# Side-chain variants of a minibinder against a Paenibacillus transcriptional regulator

The target is a predicted transcriptional regulator from Paenibacillus, and the sequence used here may be just one domain of it. The site is a largely helical surface with an adjoining loop, where hydrophobic side chains lie among charged ones.

Target sequence: MGMTVIKTMGELIQDTRRALDITLTQLSEMSGIPKGTISKIEKGDVKRPEFETIRPLAMVLKIPLETLIDYYIETGLLINQQNTI

Starting binder, a helical miniprotein of 92 residues: SSSFRKLARGVAELIIELAEKPGIDLDDFIEELFSEKDMAGYLLAAMMARVEKIKDPELKREFSEILEEALNDEEAMRELLEEAARIIEEER

Structure prediction before any mutation:
Amino acid sequence: MGMTVIKTMGELIQDTRRALDITLTQLSEMSGIPKGTISKIEKGDVKRPEFETIRPLAMVLKIPLETLIDYYIETGLLINQQNTI
Amino acid sequence: SSSFRKLARGVAELIIELAEKPGIDLDDFIEELFSEKDMAGYLLAAMMARVEKIKDPELKREFSEILEEALNDEEAMRELLEEAARIIEEER
């Protein structure tokens, strides 16, 4: 699963939701995640989203959980490398 | 248990595979797994996806139980990651 990802995790979620013709409200109801939280994640305002927040979103959207680790790793490790030096 | 060690080897293999991605340092990745519980959660969820593909139903059940415990208990998670890290160190 060491894939290079083209979009952010938030963009993946938003694009998948829109492709399925699901509103933020519908995704919120189906996942149990507050609509405002989903909106912030989609916009990229949450740099390191909590696993327990993302898991139900991915389940509803049929995003393979295996692919999410690549998005999380790329963002987290790149931020740490930039900030540590 | 032997199932615990077999699963930890699978986790170790997944860690190595993910660290082959350009721009990722294996040692930094391992360190982050121990300091960031959400990253460990994403890793173990990815491991669950691999376990779901196992054809032997008893082995699948055993691995799934260990993984679910690790996802719900931080000490269990640390023990599994420590064994995986030990396996990685042995094979360097």

All structures here are computed, so every effect on binding is a prediction rather than a measurement.

In the starting model, binder helix 3 lies against the target's Phe51, Glu66, Ile69 and Tyr72, with further contacts from the neighbouring binder helices and loops. Mutations always refer to the binder. Each variant is built on and compared with the reference, the best design so far, which is initially the starting binder.

1. It would seem that p.Gly41Tyr + p.Ala45Leu leaves predicted affinity lower. Both positions are on helix 3 facing target Phe51, which Gly41 grazes and Ala45 rests against. The variant cannot be placed reliably on the target, so there are no new contacts to read. Two larger side chains a turn apart may crowd this face, but neither can be blamed individually, and the reference stays.

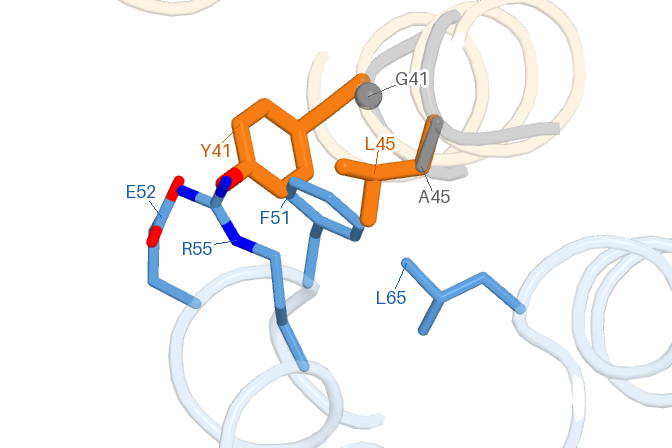
p.Gly41Tyr + p.Ala45Leu laid onto the reference pose, with old side chains in gray, new ones in orange, and target Phe51, Glu52, Arg55 and Leu65 in blue. Here and below, any dashes link polar atoms that lie close in one sampled model; the text follows the consensus of the predictions, so the two can differ.

2. If the binder undergoes p.Tyr42Gly, its complex is expected to form far less readily. From helix 3, Tyr42 nestles among target Met9, Phe51, Ile54, Leu68, Ile69 and Tyr72 and hydrogen-bonds to the backbone of target Pro49. With glycine there is no trustworthy bound arrangement, presumably because this hydrophobic pocket is left empty and the hydrogen bond is gone. Tyrosine is retained.

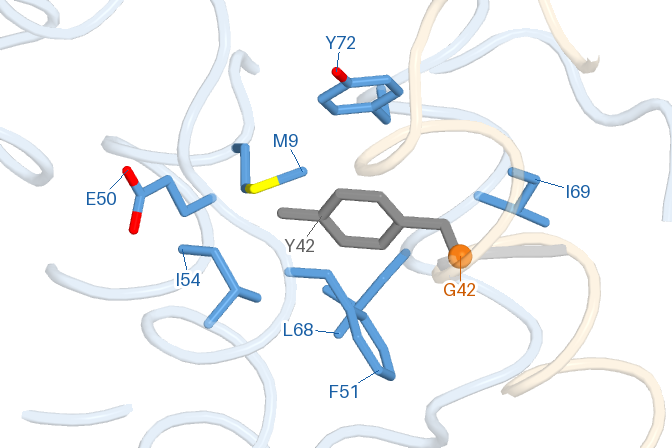
p.Tyr42Gly laid onto the reference pose, among target Met9, Phe51, Ile54, Leu68, Ile69 and Tyr72.

3. What p.Glu36Asp does to modelled binding is improve it greatly. In the loop before helix 3, Glu36 lies against target Arg48 in a salt bridge. Aspartate gives that up to contact and hydrogen-bond with target Tyr72, which binder Asp38 now touches too. Being a methylene shorter probably puts the carboxylate at a good distance from the tyrosine, at the rim of the pocket. This variant becomes the reference.

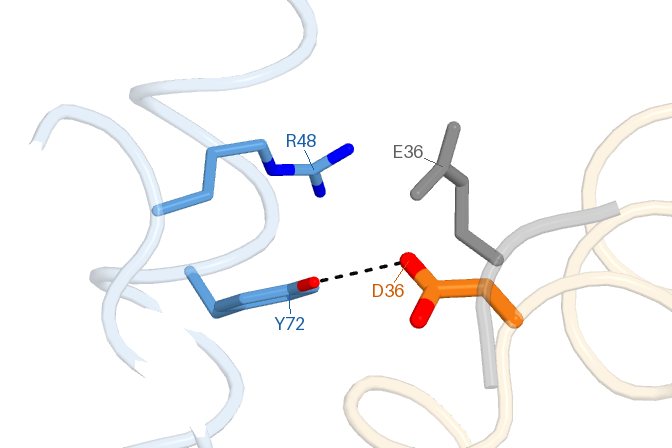
p.Glu36Asp with target Arg48 and Tyr72.

4. The pair p.Pro22His + p.Ala49Gly signals a large predicted gain in affinity. On helix 1, Pro22 only brushes target Leu77, whereas histidine sits against target Asp70, Ile73 and Glu74 and hydrogen-bonds to both acids. On helix 3, Gly49 gives up most of alanine's contact with target Glu66. Binder Leu43 gains target Ile69, and binder Ile24 loses target Ile73. A hydrogen-bonding ring beside an acidic patch is the tempting explanation, but neither mutation is tested alone. Both are carried forward.

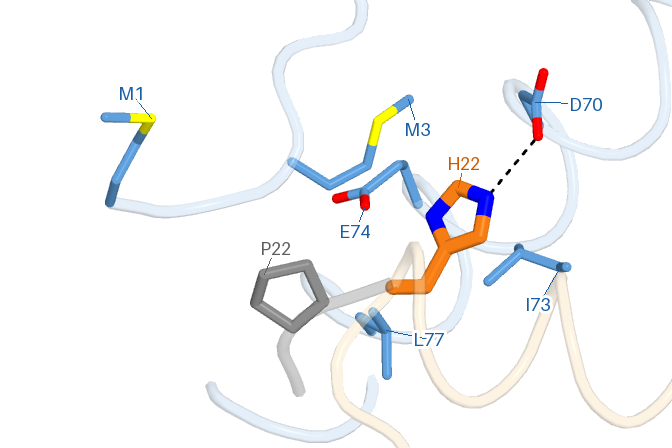
p.Pro22His with target Asp70, Ile73, Glu74 and Leu77.

5. With p.Tyr42Gln, the binder is predicted to be much looser than the reference. Glutamine still reaches target Ile69 and Tyr72 but loses the rest of the pocket and the backbone hydrogen bond. Binder Asp36 and Asp38 also let go of target Tyr72, and a new contact between binder Ala46 and target Ile69 does not compensate. A flexible polar amide appears to be a poor substitute for the ring, and it is not kept.

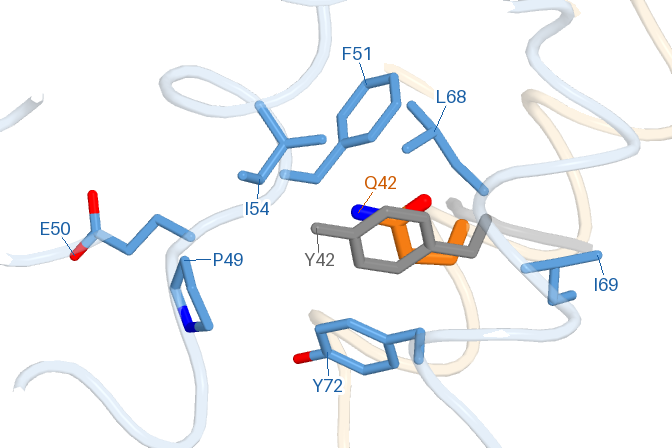
p.Tyr42Gln with target Pro49, Phe51, Ile54, Leu68, Ile69 and Tyr72.

6. It appears that p.Leu18Asn leaves computed affinity about where it was. Leu18, on helix 1, leans on target Ile69 and Ile73, while asparagine only skims these and target Asp70. Binder Met39 loses target Ile69, and the salt bridge from binder Lys53 to target Glu66 goes. The contacts would suggest a penalty, so this packing may be dispensable. The reference keeps leucine.

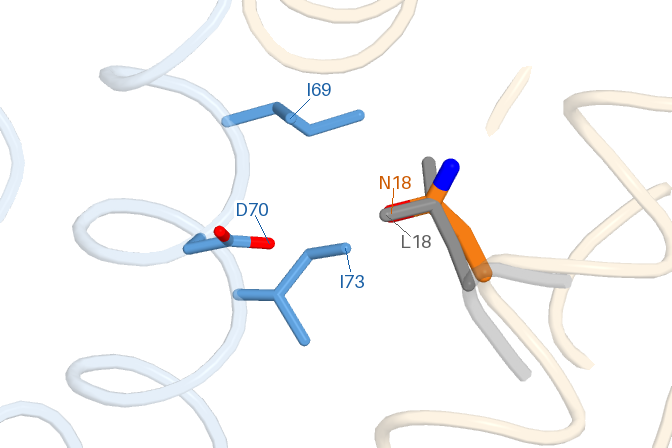
p.Leu18Asn with target Ile69, Asp70 and Ile73.

7. Given p.Asp38Pro, the modelled complex forms about as readily as before. Near the start of helix 3, Asp38 touches target Glu50 and Tyr72 and hydrogen-bonds to the backbone of target Phe51. Proline loses that bond but adds contact with target Arg48 and Pro49, while some outlying interactions lapse, including binder Glu32's salt bridge to target Arg48. Proline is often tolerated in a helix's first turn, and its packing may offset the losses. Aspartate stays.

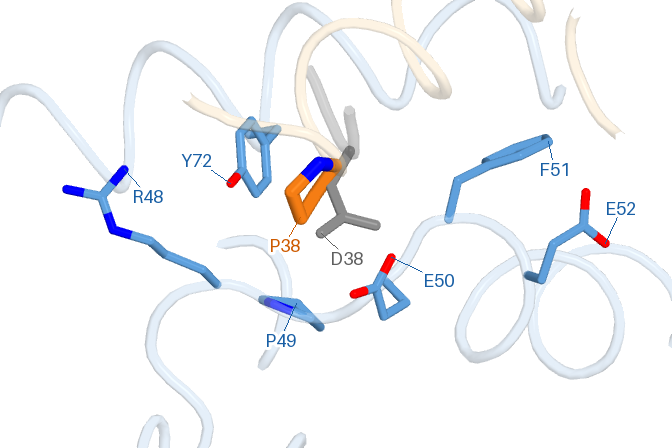
p.Asp38Pro with target Arg48, Pro49, Glu50, Phe51 and Tyr72.

8. The predicted effect of p.Gly41Trp on binding is essentially nothing. Tryptophan presses against target Phe51, which glycine hardly reaches. In exchange, binder Met39 and Leu43 come off target Ile69, binder Glu68 loses its salt bridge to target Arg55, and binder Asp38 approaches the like charge of target Glu50. Gains and losses plausibly cancel, so a large ring can fit here without helping. The reference is unchanged.

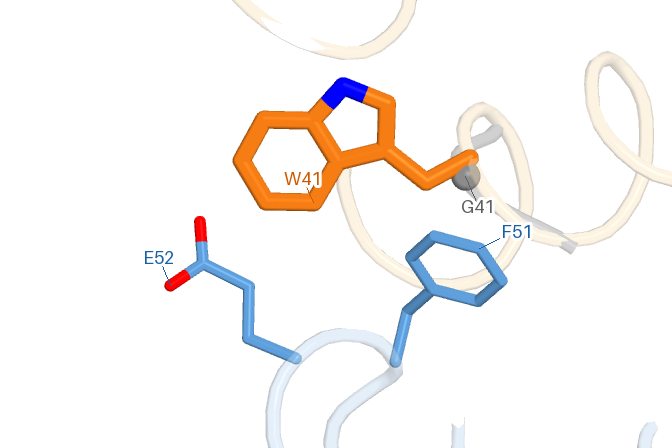
p.Gly41Trp with target Phe51 and Glu52.

9. For p.Ile24Trp, the prediction flags a loss of affinity. This residue, in the loop after helix 1, touches target Leu77 either way, so the indole finds no new partner. Meanwhile binder Asp38 loses target Tyr72, and binder Met39 and Leu43 lose target Ile69. The extra bulk may disturb how helix 3 is seated. Isoleucine is retained.

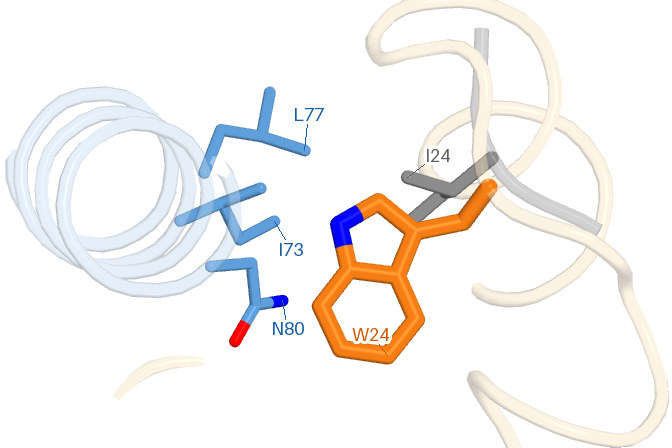
p.Ile24Trp with target Ile73, Leu77 and Asn80.

10. With p.Lys21Arg, the binder is likely on par with the reference in computed affinity. On helix 1, Lys21 contacts target Met3 and forms a salt bridge with target Asp70. Arginine preserves both, adding packing against that aspartate and a backbone-to-backbone hydrogen bond with that methionine. Either cation seems to do the same job, and lysine stays.

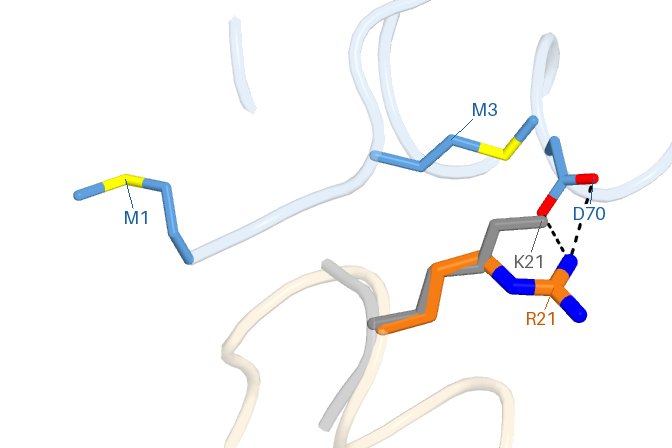
p.Lys21Arg with target Met1, Met3 and Asp70.

11. It would seem that p.Gly49His lowers modelled affinity. Histidine lies against target Glu66, which glycine scarcely meets, and binder Lys53 loses its salt bridge to that glutamate. New contacts from binder Asp38 to target Phe51 and binder Ala45 to target Leu65 do not rescue it. Since the same bridge disappears without cost in variant 6, crowding by the ring may be the better explanation. Glycine remains.

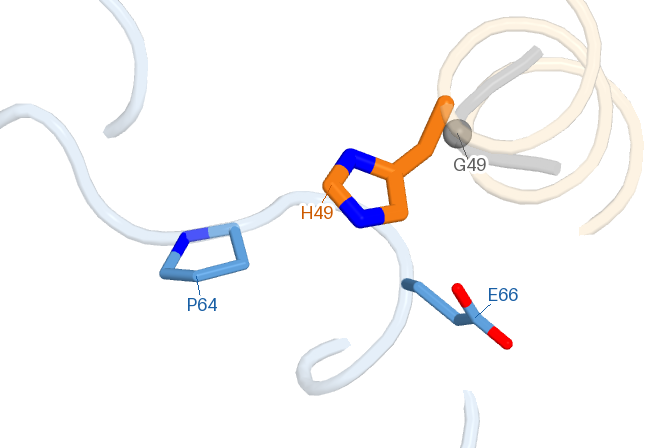
p.Gly49His with target Pro64 and Glu66.

12. If the binder takes p.Asp36Thr + p.Asp38Ala, the complex is predicted to form less readily. Thr36 makes only glancing contact with target Tyr72 and no hydrogen bond. Ala38 still touches target Glu50 and Tyr72 but has no bond to the backbone of target Phe51. Helix 3 also sheds some contacts with target Glu66 and Ile69. The tolerance of proline at binder position 38 points toward position 36 as the cause, though this pair cannot prove it. Neither mutation is kept.

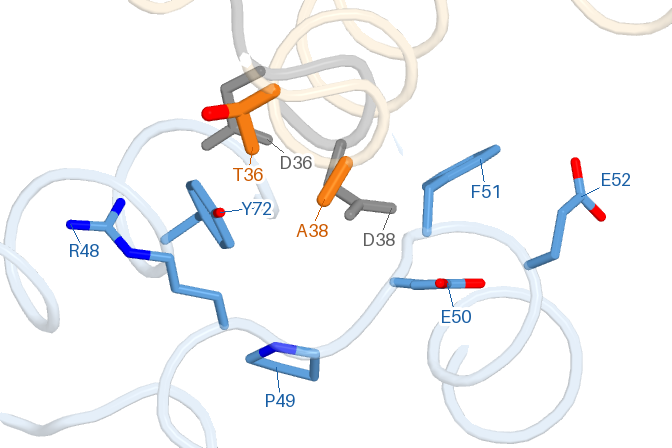
p.Asp36Thr + p.Asp38Ala with target Arg48, Glu50, Phe51 and Tyr72.

13. What p.Glu32Asp does to predicted binding is next to nothing. Glu32, on helix 2, forms a salt bridge with target Arg48, while the shorter aspartate has no lasting partner. Binder Met39 slips off target Ile69 and Ile73, and binder Leu43 off target Ile69. The bridge probably contributes little, as is common for ion pairs that compete with water. The reference stands.

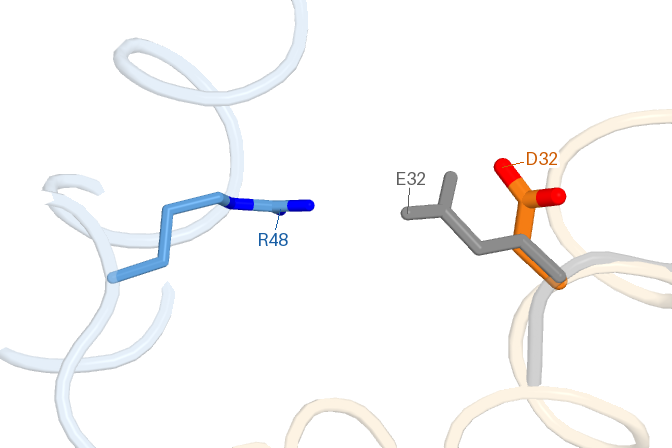
p.Glu32Asp with target Arg48.

14. The pair p.Tyr42Met + p.Leu43Ile signals a large loss of computed affinity. Ile43 touches target Ile69 just as leucine does. Met42 retains much of the pocket but misses target Met9 and the hydrogen bond to target Pro49, and binder Asp36 and Asp38 again release target Tyr72. The mutations are not separated here, but the resemblance to variant 5 suggests that hydrophobicity alone cannot replace the tyrosine's ring and hydroxyl. Both are dropped.

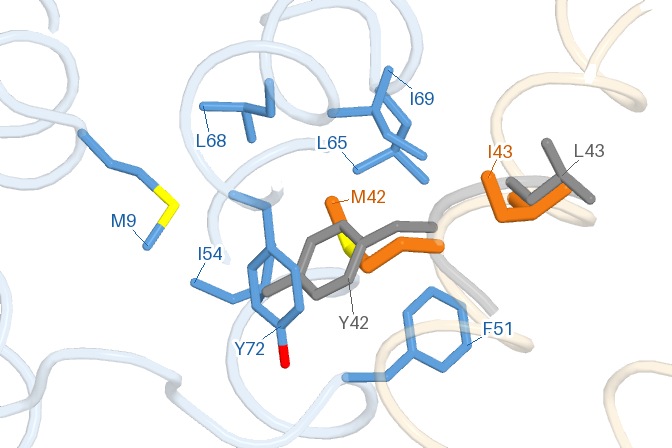
p.Tyr42Met + p.Leu43Ile with target Met9, Phe51, Ile54, Leu68, Ile69 and Tyr72.

15. With p.Asp36Ala, the binder is expected to be far looser than the reference. Alanine loses the hydrogen bond and packing with target Tyr72 and finds nothing stable in their place. Binder Asp38 also leaves that tyrosine, binder Ile24 leaves target Leu77, and binder Lys53 leaves target Glu66. This single mutation supports the inference that variant 3 benefits from what aspartate adds, beyond simply removing glutamate. Asp36 stays.

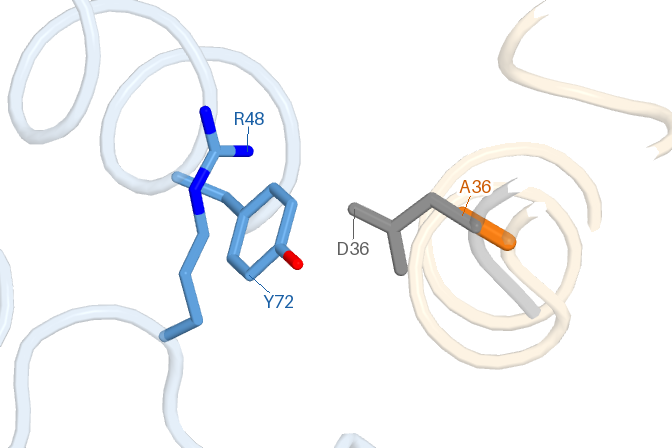
p.Asp36Ala with target Arg48 and Tyr72.

16. It appears that p.Ala45Leu leaves predicted affinity higher. Where alanine touches target Phe51, leucine reaches target Arg55, presumably along the aliphatic part of its side chain. Binder Lys37 and Met77 now contact target Phe51, and binder Met48 meets target Leu65. This broader packing seems to outweigh the loss of binder Ile24's contact with target Leu77 and binder Glu32's bridge to target Arg48. The poorer result with the same leucine in variant 1 may therefore reflect the accompanying Tyr41 or the earlier background. This variant becomes the reference.

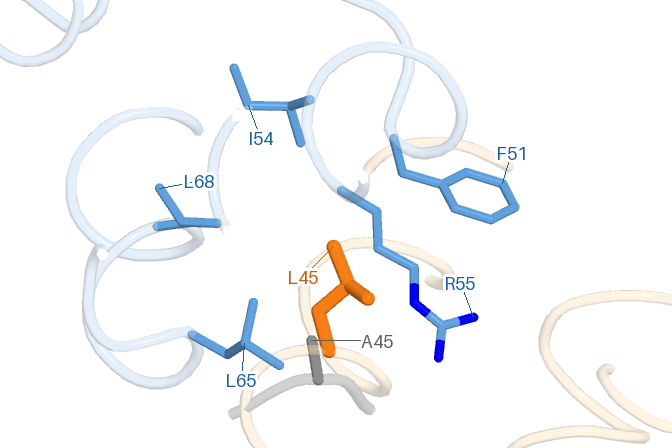
p.Ala45Leu with target Phe51, Ile54, Arg55, Leu65 and Leu68.

17. After p.Asp38Phe + p.Met39Tyr, the modelled complex forms far less readily. Phe38 removes a like-charge approach to target Glu52 and lies against target Glu50 and Phe51, but it forfeits the backbone hydrogen bond and contact with target Tyr72. Tyr39 keeps methionine's contacts with target Tyr72 and Ile73 but not Ile69. Binder Asp36 loses its packing with target Tyr72, and binder Lys37 and Met77 leave target Phe51 as binder Leu45 gains it. Adjacent aromatic rings may be too bulky for the start of helix 3, though their separate effects are unknown. Neither is kept.

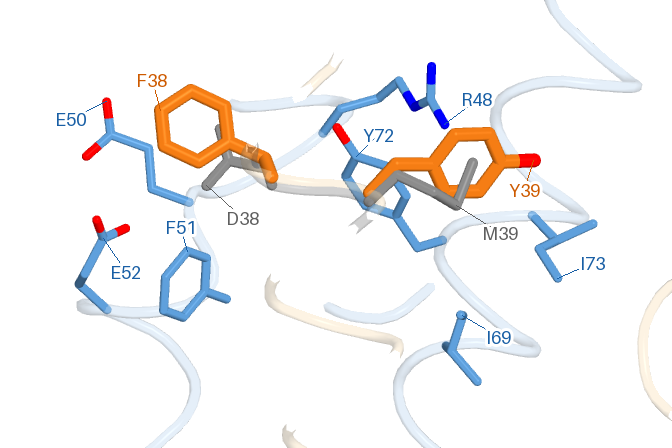
p.Asp38Phe + p.Met39Tyr with target Glu50, Phe51, Glu52, Ile69, Tyr72 and Ile73.

The best design overall is variant 16, which carries p.Pro22His + p.Glu36Asp + p.Ala45Leu + p.Ala49Gly. It is predicted to bind far better than the starting binder, and its interface is modelled with confidence.

Final sequence: SSSFRKLARGVAELIIELAEKHGIDLDDFIEELFSDKDMAGYLLLAMMGRVEKIKDPELKREFSEILEEALNDEEAMRELLEEAARIIEEER

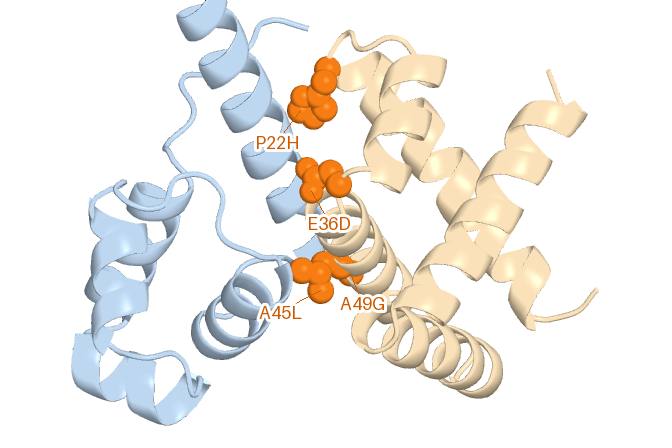
The whole final complex, with the target in pale blue, the binder in pale orange and the side chains that differ from the start as orange spheres.

Above all, the predictions favor tyrosine at binder position 42, filling the hydrophobic pocket and bonding to the backbone of target Pro49, together with aspartate at binder position 36, bonding to target Tyr72. Every variant with another residue at either position fares worse. They also favor leucine at binder position 45 against target Arg55 and, as a pair, histidine at binder position 22 beside target Asp70 and Glu74 with glycine at binder position 49 beside target Glu66.

The models are more permissive at binder positions 18, 21, 32, 38 and 41, where the single mutations tried change little. They disfavor bulky rings at binder positions 24 and 49, aromatic residues at 38 and 39 together and, at least in the starting background, enlarging 41 and 45 at once. Added bulk is best judged by whether it extends the packing while leaving binder Tyr42 and Asp36 seated around target Tyr72.